Engineer: A tryptophan sits in a strand at this site on the putative phosphoesterase SAMN04488137_0998, from Bacillales. The target sequence is: MNYGIAIFPSTDLKDKINSYRKRYDPHYSIIDPHITLKDPFVASDSEINEIVSYIENVAKTSPPIKIHISRVSSFHPVNNVIYLKVNNTEELSSLHEKLYEGPLQHEHPYNFVPHLTLAQKLSDVEHADVLERLKMVEAEYEETVHEFHLLKRDEESDRWNIYKTFTLGKEA

The starting antibody Fv is: VH: QVQLQQPGAELVMPGASVKLSCKASGYTFTRRFMHWVKQRPGEGLEWIGEIFPESGRTNDNQKFKGKATLTVDKSSSTAYMQLSSLTSEDSAVYYCARASLYGLGGETIDYWGQGTSVTVSS VL: DIQMTQSPSSLSASLGGKVTITCKASQDIVRNLAWYQHKPGKGPRLLIHYANTLEPGIPSRFSGSGSGRDYSFSISNLEPVDIATYYCLQSFSPATFGAGTKLELK

Predicted complex (target, then binder):
């Protein structure tokens, strides 16, 4: 069974992001706007109980997370993905690292680049055109989130649904 | 239950064009990219391009620009690839293949048709 | 385009043995790497996506690993049904296959 761990932003921010994703992101219908904290991994039904207990402990000892968006950016030329750049704060980085420890000790990504995708799967020509349009979007924004989610992929619908929500603890 | 139905073989003349079909069933056709892949006899797999059926948007391998044109018919859940100005270099098996739909990780190809063998004869 | 260098081009191994195949990308592909099995007369079959995630129904004797530019794929406890050609595919931008590895039994 495929699981992943992500932050969902507020409804207002999700709605704004989705106004672009409807047109530019083929994944619009299978997952909400999100910041990925842990890449997809496989776990059995018996393994997931230990994983949930571990995540509960991580959440209790982790402060709320500030989502601070500074600008629209792109991974071009490495990848034709356009995104809202999320500042990688100490709190966000620490949460990410803890989600690769213990029963979640999977291959750690080389760099953690927190972001909210606006567009992906673009050709080079489309990327240039869409990036010019999206650069005009005022992106400076911040909010604080108090939860993050363990998601489970439904193989029939391809949708990523919330399996469990975890409440972040006290501010550090 | 997912099926990508392709004709088994096409025999075509040099200089002509051919339009290869790929009829999809068992999933929502418009939600997934459709890929096309070429394999010449005794050679490896070569990516031609992909099309998003909902919008008709394509991402193409520059090597096949002017050679391959990807289209879809949403009402019949059918993807098409037209090959133009055929030469012996175009004799190959051509696969259609469905993209995975994997919102948290790298998208790839998760289901393949059986391929159409195109022979360009003199 | 991202170039994929797959090694070896062919290999022979004994039943019950282990083989390892590698793919090296010309740039970081951030684990956007899949492994396929291809048998004559059939379409390719996805075995592993995202470098190390086994597809449903694929036996656990298949495995993948790697990050950055360097990826590997292994089959342990080789069975006769594993005779095939194996390909890596990067899907980071745009899609590119490795040249393939033909697996034969000794």
């Amino acid at each position: 069974m495929n699981y992943g761990i992500a932050i969902f932003p507020s409804t207002d921010l999700k709605d704004k992001i989705n106004s672009y994703r409807k047109r530019y992101d083929p994944h619009y219908s299978i997952i909400d706007p999100h910041i990925t904290l842990k890449d997809p991994f496989v776990a059995s039904d018996s393994e997931i109980n230990e994983i949930v207990s571990y995540i509960e402990n991580v959440a209790k000892t982790s402060p709320p997370i500030k989502i601070h968006i500074s600008r629209v950016s792109s991974f071009h030329p490495v990848n034709n993905v356009i995104y809202l750049k999320v500042n990688n704060t100490e709190e966000l980085s620490s949460l990410h690292e803890k989600l690769y420890e213990g029963p979640l000790q999977h291959e750690h990504p080389y760099n953690f680049v927190p972001h909210l995708t606006l567009a992906q799967k673009l050709s080079d020509v489309e990327h240039a055109d869409v990036l010019e349009r999206l650069k005009m979007v005022e992106a400076e924004y911040e909010e604080t989130v108090h939860e993050f989610h363990l998601l489970k992929r439904d193989e029939e619908s391809d949708r990523w649904n919330i399996y469990k929500t975890f409440t972040l603890g006290k501010e550090a | 239950q997912v099926q990508l139905q392709q004709p088994g073989a096409e025999l075509v003349m040099p200089g002509a064009s051919v339009k290869l079909s790929c009829k999809a069933s068992g999933y929502t056709f418009t939600r997934r990219f459709m890929h096309w892949v070429k394999q010449r006899p005794g050679e490896g797999l070569e990516w031609i391009g992909e099309i998003f059926p909902e919008s008709g948007r394509t991402n193409d391998n520059q090597k096949f620009k002017g050679k391959a044109t990807l289209t879809v018919d949403k009402s019949s859940s059918t993807a098409y690839m037209q090959l133009s100005s055929l030469t012996s270099e175009d004799s190959a098996v051509y696969y259609c293949a469905r993209a995975s739909l994997y919102g948290l990780g790298g998208e790839t190809i998760d289901y393949w048709g059986q391929g159409t063998s195109v022979t360009v004869s003199s | 385009d991202i170039q994929m260098t797959q090694s070896p081009s062919s290999l022979s191994a004994s039943l019950g043995g282990k083989v390892t195949i590698t793919c090296k990308a010309s740039q970081d592909i951030v684990r956007n790497l899949a492994w396929y099995q291809h048998k004559p007369g059939k379409g390719p079959r996805l075995l592993i996506h995202y470098a190390n995630t086994l597809e449903p129904g694929i036996p656990s004797r298949f495995s993948g690993s790697g990050s950055g530019r360097d990826y590997s794929f292994s089959i342990s406890n080789l069975e006769p049904v594993d005779i095939a050609t194996y390909y890596c595919l990067q899907s980071f931008s745009p899609a590119t296959f490795g040249a393939g590895t033909k697996l034969e039994l000794k």

Analyst: That is Trp160. Numbering is sequential along each chain; antibody residues are marked HC or LC, and unmarked ones are the target's. None of these binders has been made or tested; structures and outcomes alike are computed.

Engineer: HC Arg57 bonds to Lys121's backbone and pairs with Glu126; HC Glu107 hydrogen-bonds to His27. How does HC Arg57→Trp with HC Glu107→Tyr compare with the start, our reference?

Analyst: Far behind in predicted binding, with no reliable pose. Aromatic rings probably cannot replace those charged partners.

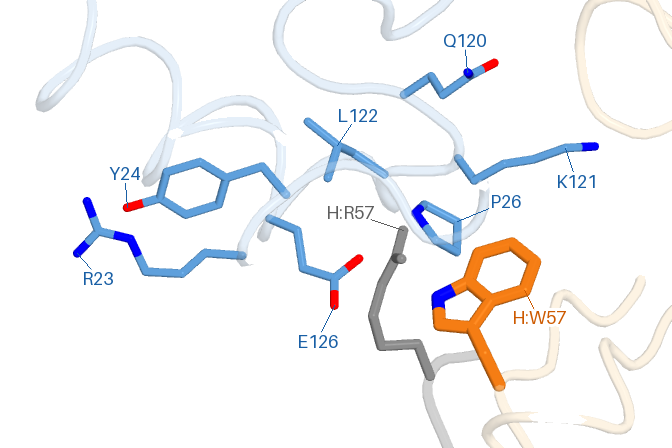
HC Arg57→Trp near Lys121 and Glu126, with the old side chain gray, the new orange and target residues blue. The close-ups each come from a single predicted structure, whose polar contacts are dashed; the text counts only contacts that most of the models share.

Engineer: Would HC Arg31→Lys, LC Gln27→Trp and LC Ser93→Asn be a gain or a loss? The first grazes Pro26 and Ser29, the others Val78.

Analyst: A large predicted gain, and the new reference. LC Trp27 rests on Val78, while LC Asn93 lies against Val78 and Asn79 and hydrogen-bonds to the Pro77 and Val78 backbone. HC Lys31 stays peripheral. Gripping that target loop likely helps, though no mutation is isolated.

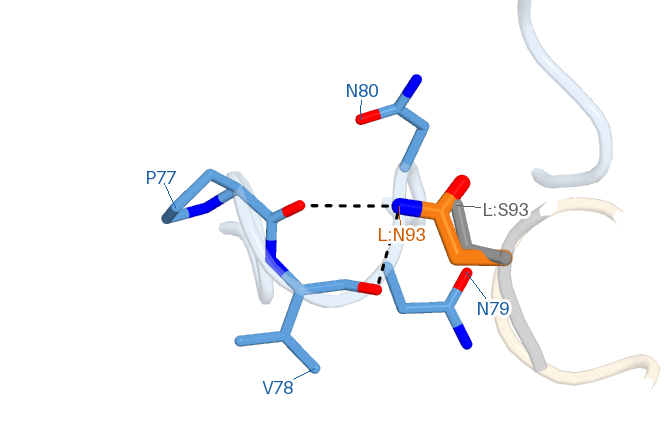
LC Ser93→Asn beside Pro77, Val78 and Asn79.

Engineer: HC Gly103 skims His27, Ile30 and Ile31; LC Tyr50 hydrogen-bonds to Asp39. Does HC Gly103→Ala with LC Tyr50→Phe retain less affinity?

Analyst: Yes, the prediction is less. HC Ala103 presses on all three residues, and LC Phe50 lies on Asp39 and Pro40 without the bond. The methyl may crowd a tight turn.

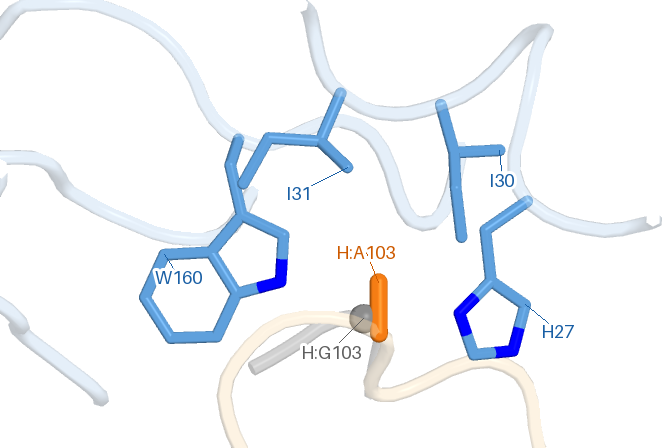
HC Gly103→Ala among His27, Ile30 and Ile31.

Engineer: HC Arg32 pairs with Asp158, HC Phe33 covers Lys121, and LC Phe92 covers Val78 and Asn79. Would HC Arg32→Lys, HC Phe33→Glu and LC Phe92→Glu make a poorer binder?

Analyst: A much poorer one, as modelled, with no dependable placement. Replacing two packing rings with carboxylates plausibly costs nonpolar contact.

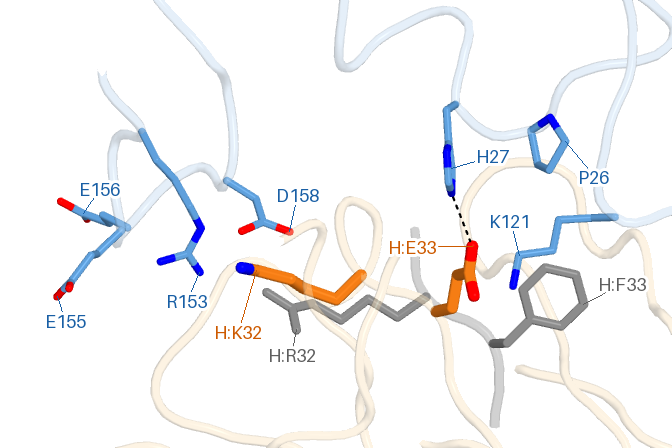
HC Arg32→Lys and HC Phe33→Glu near Pro26, Lys121 and Asp158.

Engineer: Do HC Leu101→Tyr, HC Tyr102→Asn and HC Glu107→Arg make it stickier? The originals touch Ile30, Arg153 and His27, respectively.

Analyst: No, far less sticky by prediction, and the pose is uncertain. Three changes, including a charge reversal, may disrupt CDR-H3's fit.

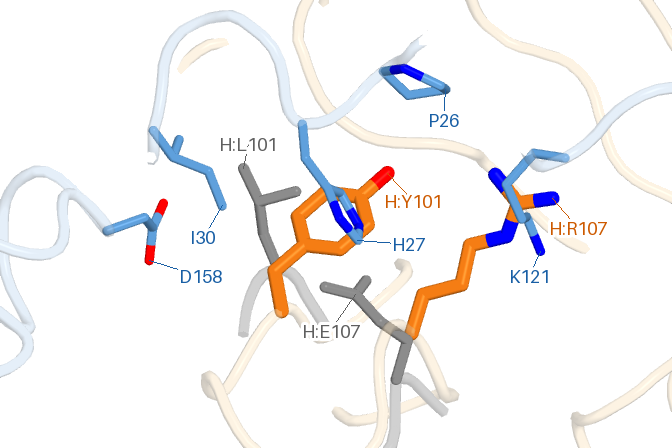
HC Leu101→Tyr and HC Glu107→Arg, overlaid on the reference pose near His27 and Ile30.

Engineer: HC Asn59 bonds to Ser123's backbone; LC Val30 has no steady contact. Are HC Asn59→Ile and LC Val30→Ser worth keeping?

Analyst: Yes, predicted binding improves, and this becomes the reference. HC Ile59 lies along Lys121, Leu122 and Ser123, while LC Ser30 remains unengaged. Broader packing may outweigh the lost bond, and a lost salt bridge from LC Arg31 to target Glu107.

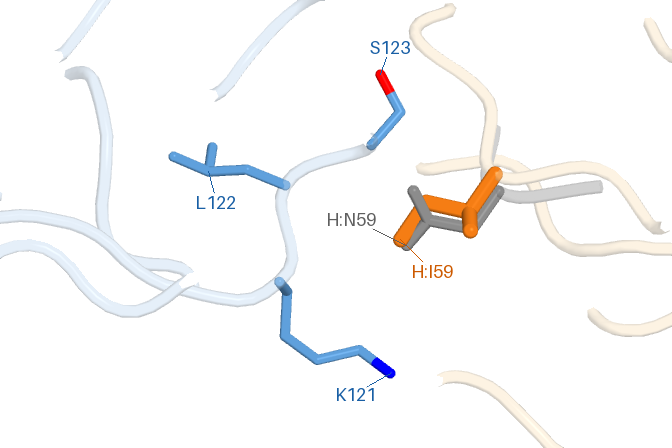
HC Asn59→Ile along Lys121, Leu122 and Ser123.

Engineer: HC Leu104 nestles among Ile31, His34, Pro40 and Trp160. How does HC Leu104→Gly stack up, alongside LC Ser30→Gln at that unengaged position?

Analyst: Far behind in the modelling, without a credible pose. Glycine would presumably leave that largely hydrophobic pocket empty.

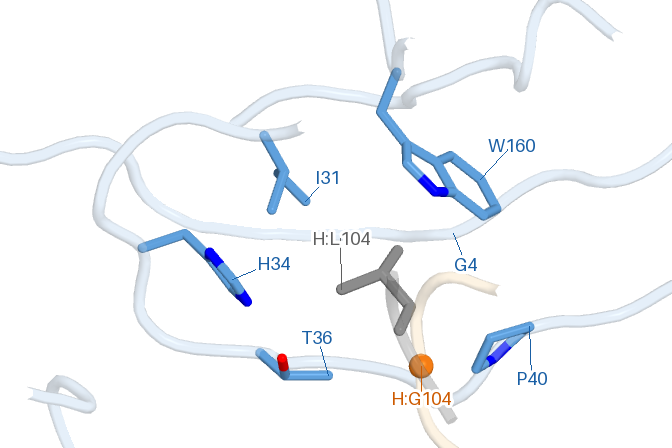
HC Leu104→Gly, overlaid on the reference pose among Ile31, His34, Pro40 and Trp160.

Engineer: HC Lys31 only brushes Ser29, and LC Ser30 holds nothing. Is HC Lys31→Arg with LC Ser30→Leu a gain or a loss?

Analyst: A large predicted loss. HC Arg31 adds a hydrogen bond to Ser29, and LC Leu30 finds no lasting partner. The contacts don't explain the drop.

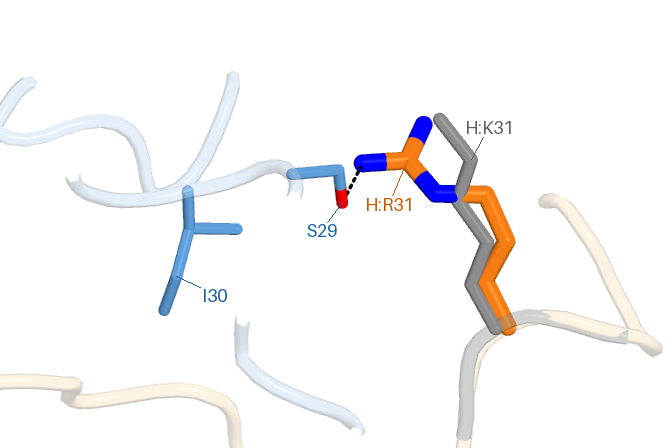
HC Lys31→Arg beside Ser29 and Ile30.

Engineer: HC Arg57 holds Lys121 and Glu126; HC Tyr102 rests on Arg153. Does HC Arg57→Met with HC Tyr102→Arg retain less affinity?

Analyst: Yes, far less is expected, and no trustworthy pose emerges. Methionine cannot form the salt bridge, and the new arginine may repel Arg153.

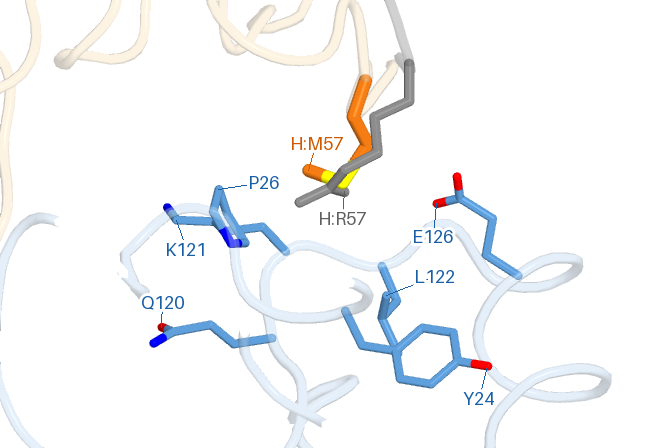
HC Arg57→Met near Lys121 and Glu126.

Engineer: Suppose HC Leu104→Pro in the Trp160 pocket, and LC Phe92→Tyr against Val78 and Asn79. A poorer binder?

Analyst: Much poorer, by prediction, with its placement unresolved. Proline is shorter and constrains the backbone, which could spoil the fit; the tyrosine's share is unknown.

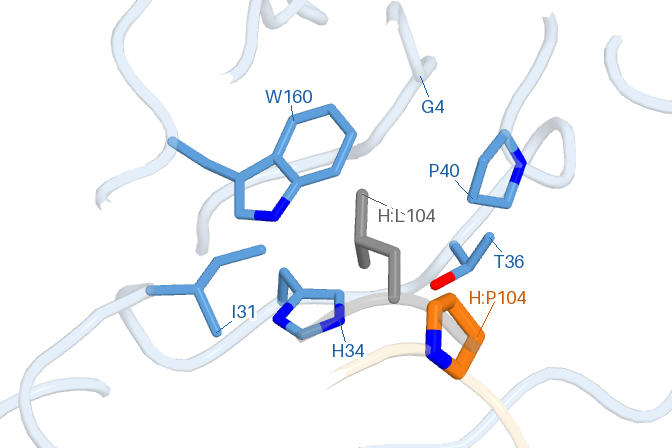
HC Leu104→Pro, overlaid on the reference pose near Ile31, Pro40 and Trp160.

Engineer: HC Thr58 grazes Ser123 and Glu126; LC Arg31 grazes target Pro40 and Glu107. Are HC Thr58→Leu and LC Arg31→Asp stickier?

Analyst: No, the computed binding is far weaker. HC Leu58 stays marginal, and LC Asp31 just reaches His106. An acid near target Asp39 and Glu107 may be unwelcome, but such faint contacts settle little.

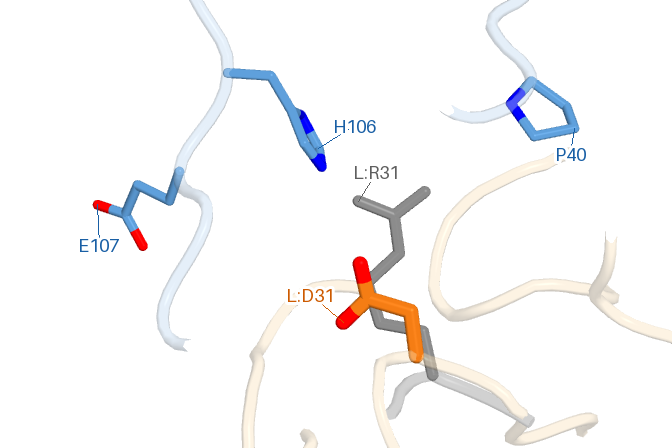
LC Arg31→Asp near target Pro40, His106 and Glu107.

Engineer: Back at the Trp160 pocket and the Val78 loop, are HC Leu104→Ile and LC Phe92→Val worth adopting?

Analyst: No, predicted binding declines sharply. HC Ile104 loses His34, LC Val92 loses Val78, and LC Asn93's bonds to the target backbone disappear. Both patches seem shape-sensitive, and a new salt bridge from LC Arg31 to Asp39 doesn't compensate.

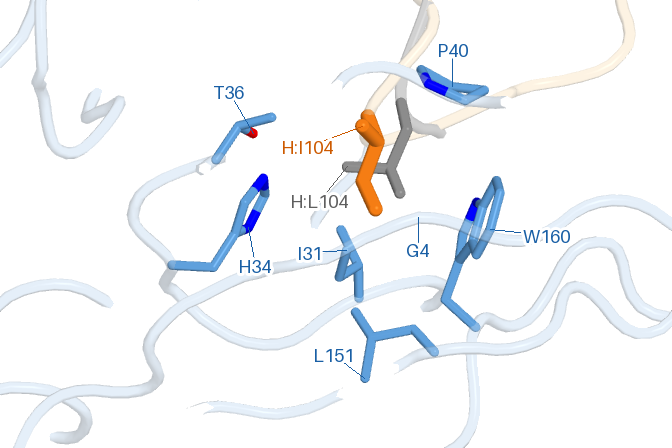
HC Leu104→Ile among Ile31, His34, Pro40 and Trp160.

Engineer: HC Glu107 bonds to His27, and LC Tyr50 to Asp39. Where does HC Glu107→Asp with LC Tyr50→Phe stand?

Analyst: Ahead in predicted binding, so it becomes the reference. HC Asp107 keeps the His27 bond, LC Phe50 still covers Asp39 and Pro40, and LC Arg31 settles against target Glu107. The shorter acid may fit better. The tyrosine hydroxyl looks dispensable, which points to HC Ala103 in the earlier loss.

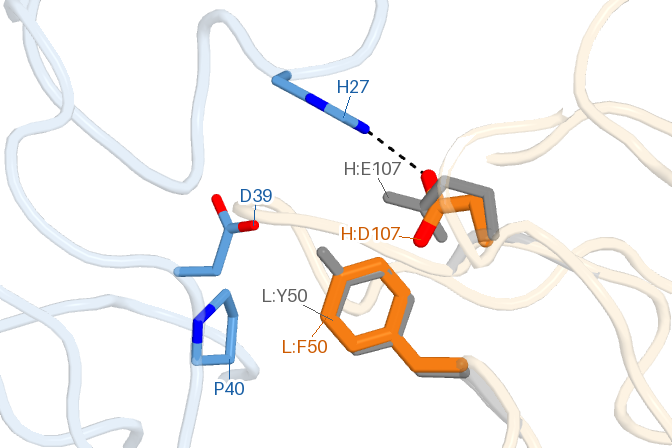
LC Tyr50→Phe and HC Glu107→Asp near His27, Asp39 and Pro40.

Engineer: HC Ile59 spans Lys121 to Ser123; HC Leu101 touches Ile30 and Asp158 and bonds through its backbone to Arg153. Would HC Ile59→Asn with HC Leu101→Asp gain or lose?

Analyst: A heavy loss is predicted. HC Asn59 keeps only Ser123, HC Asp101 only Ile30, and HC Glu50's salt bridge to Lys121 goes. Both positions appear to prefer nonpolar groups, and Asp158 may repel the new acid.

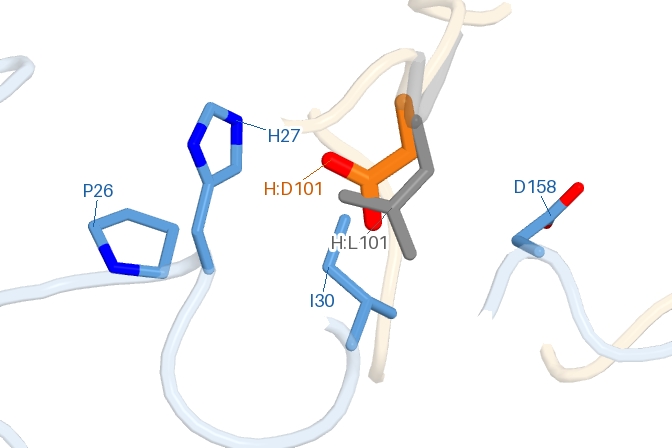
HC Leu101→Asp near Ile30 and Asp158.

Engineer: HC Arg32 pairs with Asp158, HC Leu104 occupies its pocket, and LC Thr53 skims Asn2 and Val42. Do HC Arg32→Tyr, HC Leu104→Met and LC Thr53→Ser retain less affinity?

Analyst: Yes, less in the prediction. HC Tyr32 reduces the salt bridge to a hydrogen bond, and HC Met104 reaches Gly4 and Thr36 but leaves His34. Either could be the cost; LC Ser53 remains marginal.

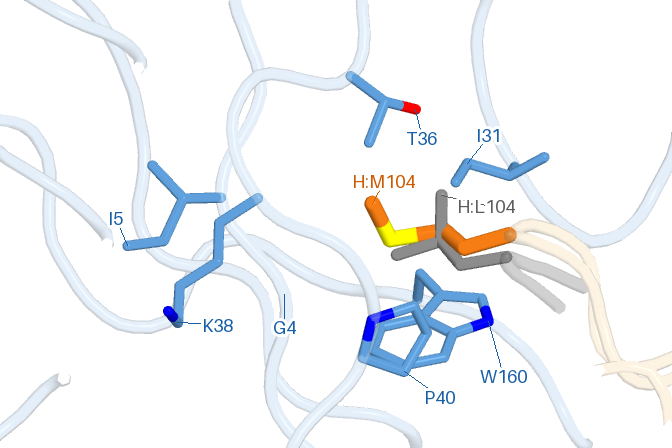
HC Leu104→Met among Gly4, Ile31, Thr36 and Trp160.

Engineer: Suppose HC Leu101→Phe by Ile30 and Asp158, and HC Leu104→Phe by Trp160. Is the binder poorer?

Analyst: Yes, it is predicted to be. HC Phe101 adds His27, and HC Phe104 adds Gly4, Ala6 and Thr36. The extra bulk may strain the fit, and HC Arg32 now sits near the like-charged Arg153.

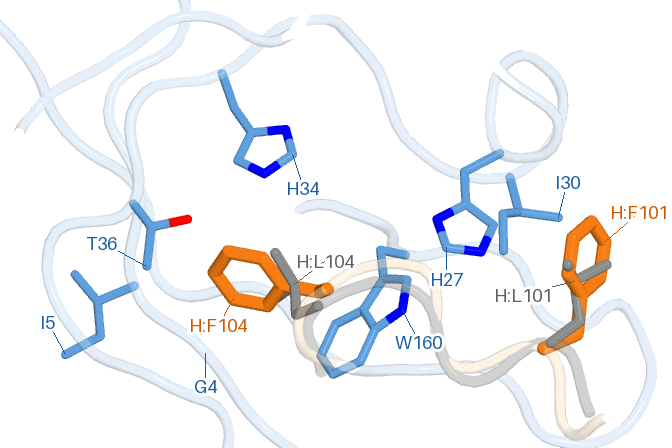
HC Leu101→Phe and HC Leu104→Phe near His27, Ile30, Thr36 and Trp160.

Engineer: Which design is best overall?

Analyst: The one carrying HC Lys31, Ile59 and Asp107 with LC Trp27, Ser30, Phe50 and Asn93. It is predicted to bind far better than the start, with a confidently modelled interface: VH: QVQLQQPGAELVMPGASVKLSCKASGYTFTKRFMHWVKQRPGEGLEWIGEIFPESGRTIDNQKFKGKATLTVDKSSSTAYMQLSSLTSEDSAVYYCARASLYGLGGDTIDYWGQGTSVTVSS VL: DIQMTQSPSSLSASLGGKVTITCKASWDISRNLAWYQHKPGKGPRLLIHFANTLEPGIPSRFSGSGSGRDYSFSISNLEPVDIATYYCLQSFNPATFGAGTKLELK

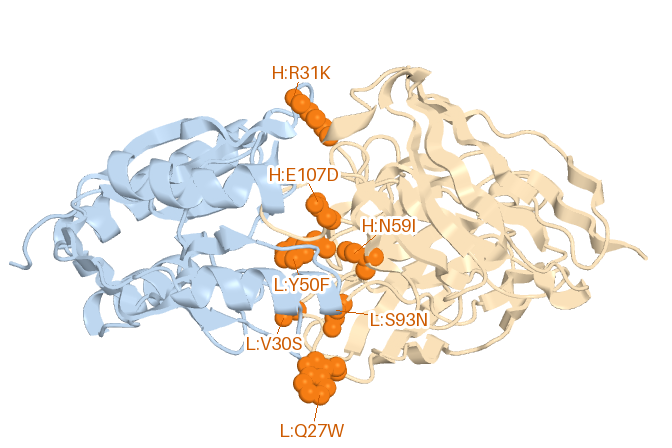
The final complex, target pale blue and binder pale orange, with side chains that differ from the start as orange spheres.

Engineer: What does this target want from a binder?

Analyst: The predictions favor leucine at HC 104 in the Trp160 pocket, with HC Leu101 on Ile30, HC Tyr102 on Arg153 and glycine at HC 103. They favor complementary charges: HC Arg32 to Asp158, HC Glu50 to Lys121 and HC Arg57 to Glu126, plus a short acid, HC Asp107, at His27.

Nonpolar packing comes from HC Phe33 and Phe52 at Pro26, HC Ile59 along Lys121 to Ser123, and LC Phe50 at Pro40. At the Val78 loop, LC Trp27 and Phe92 supply rings and LC Asn93 bonds to the backbone.

Since mutations always come in groups, single-position preferences are inferences. Still, the predictions argue against putting acids at packing positions, giving up the arginine salt bridges, or reshaping CDR-H3's leucines, even when bigger side chains add contacts.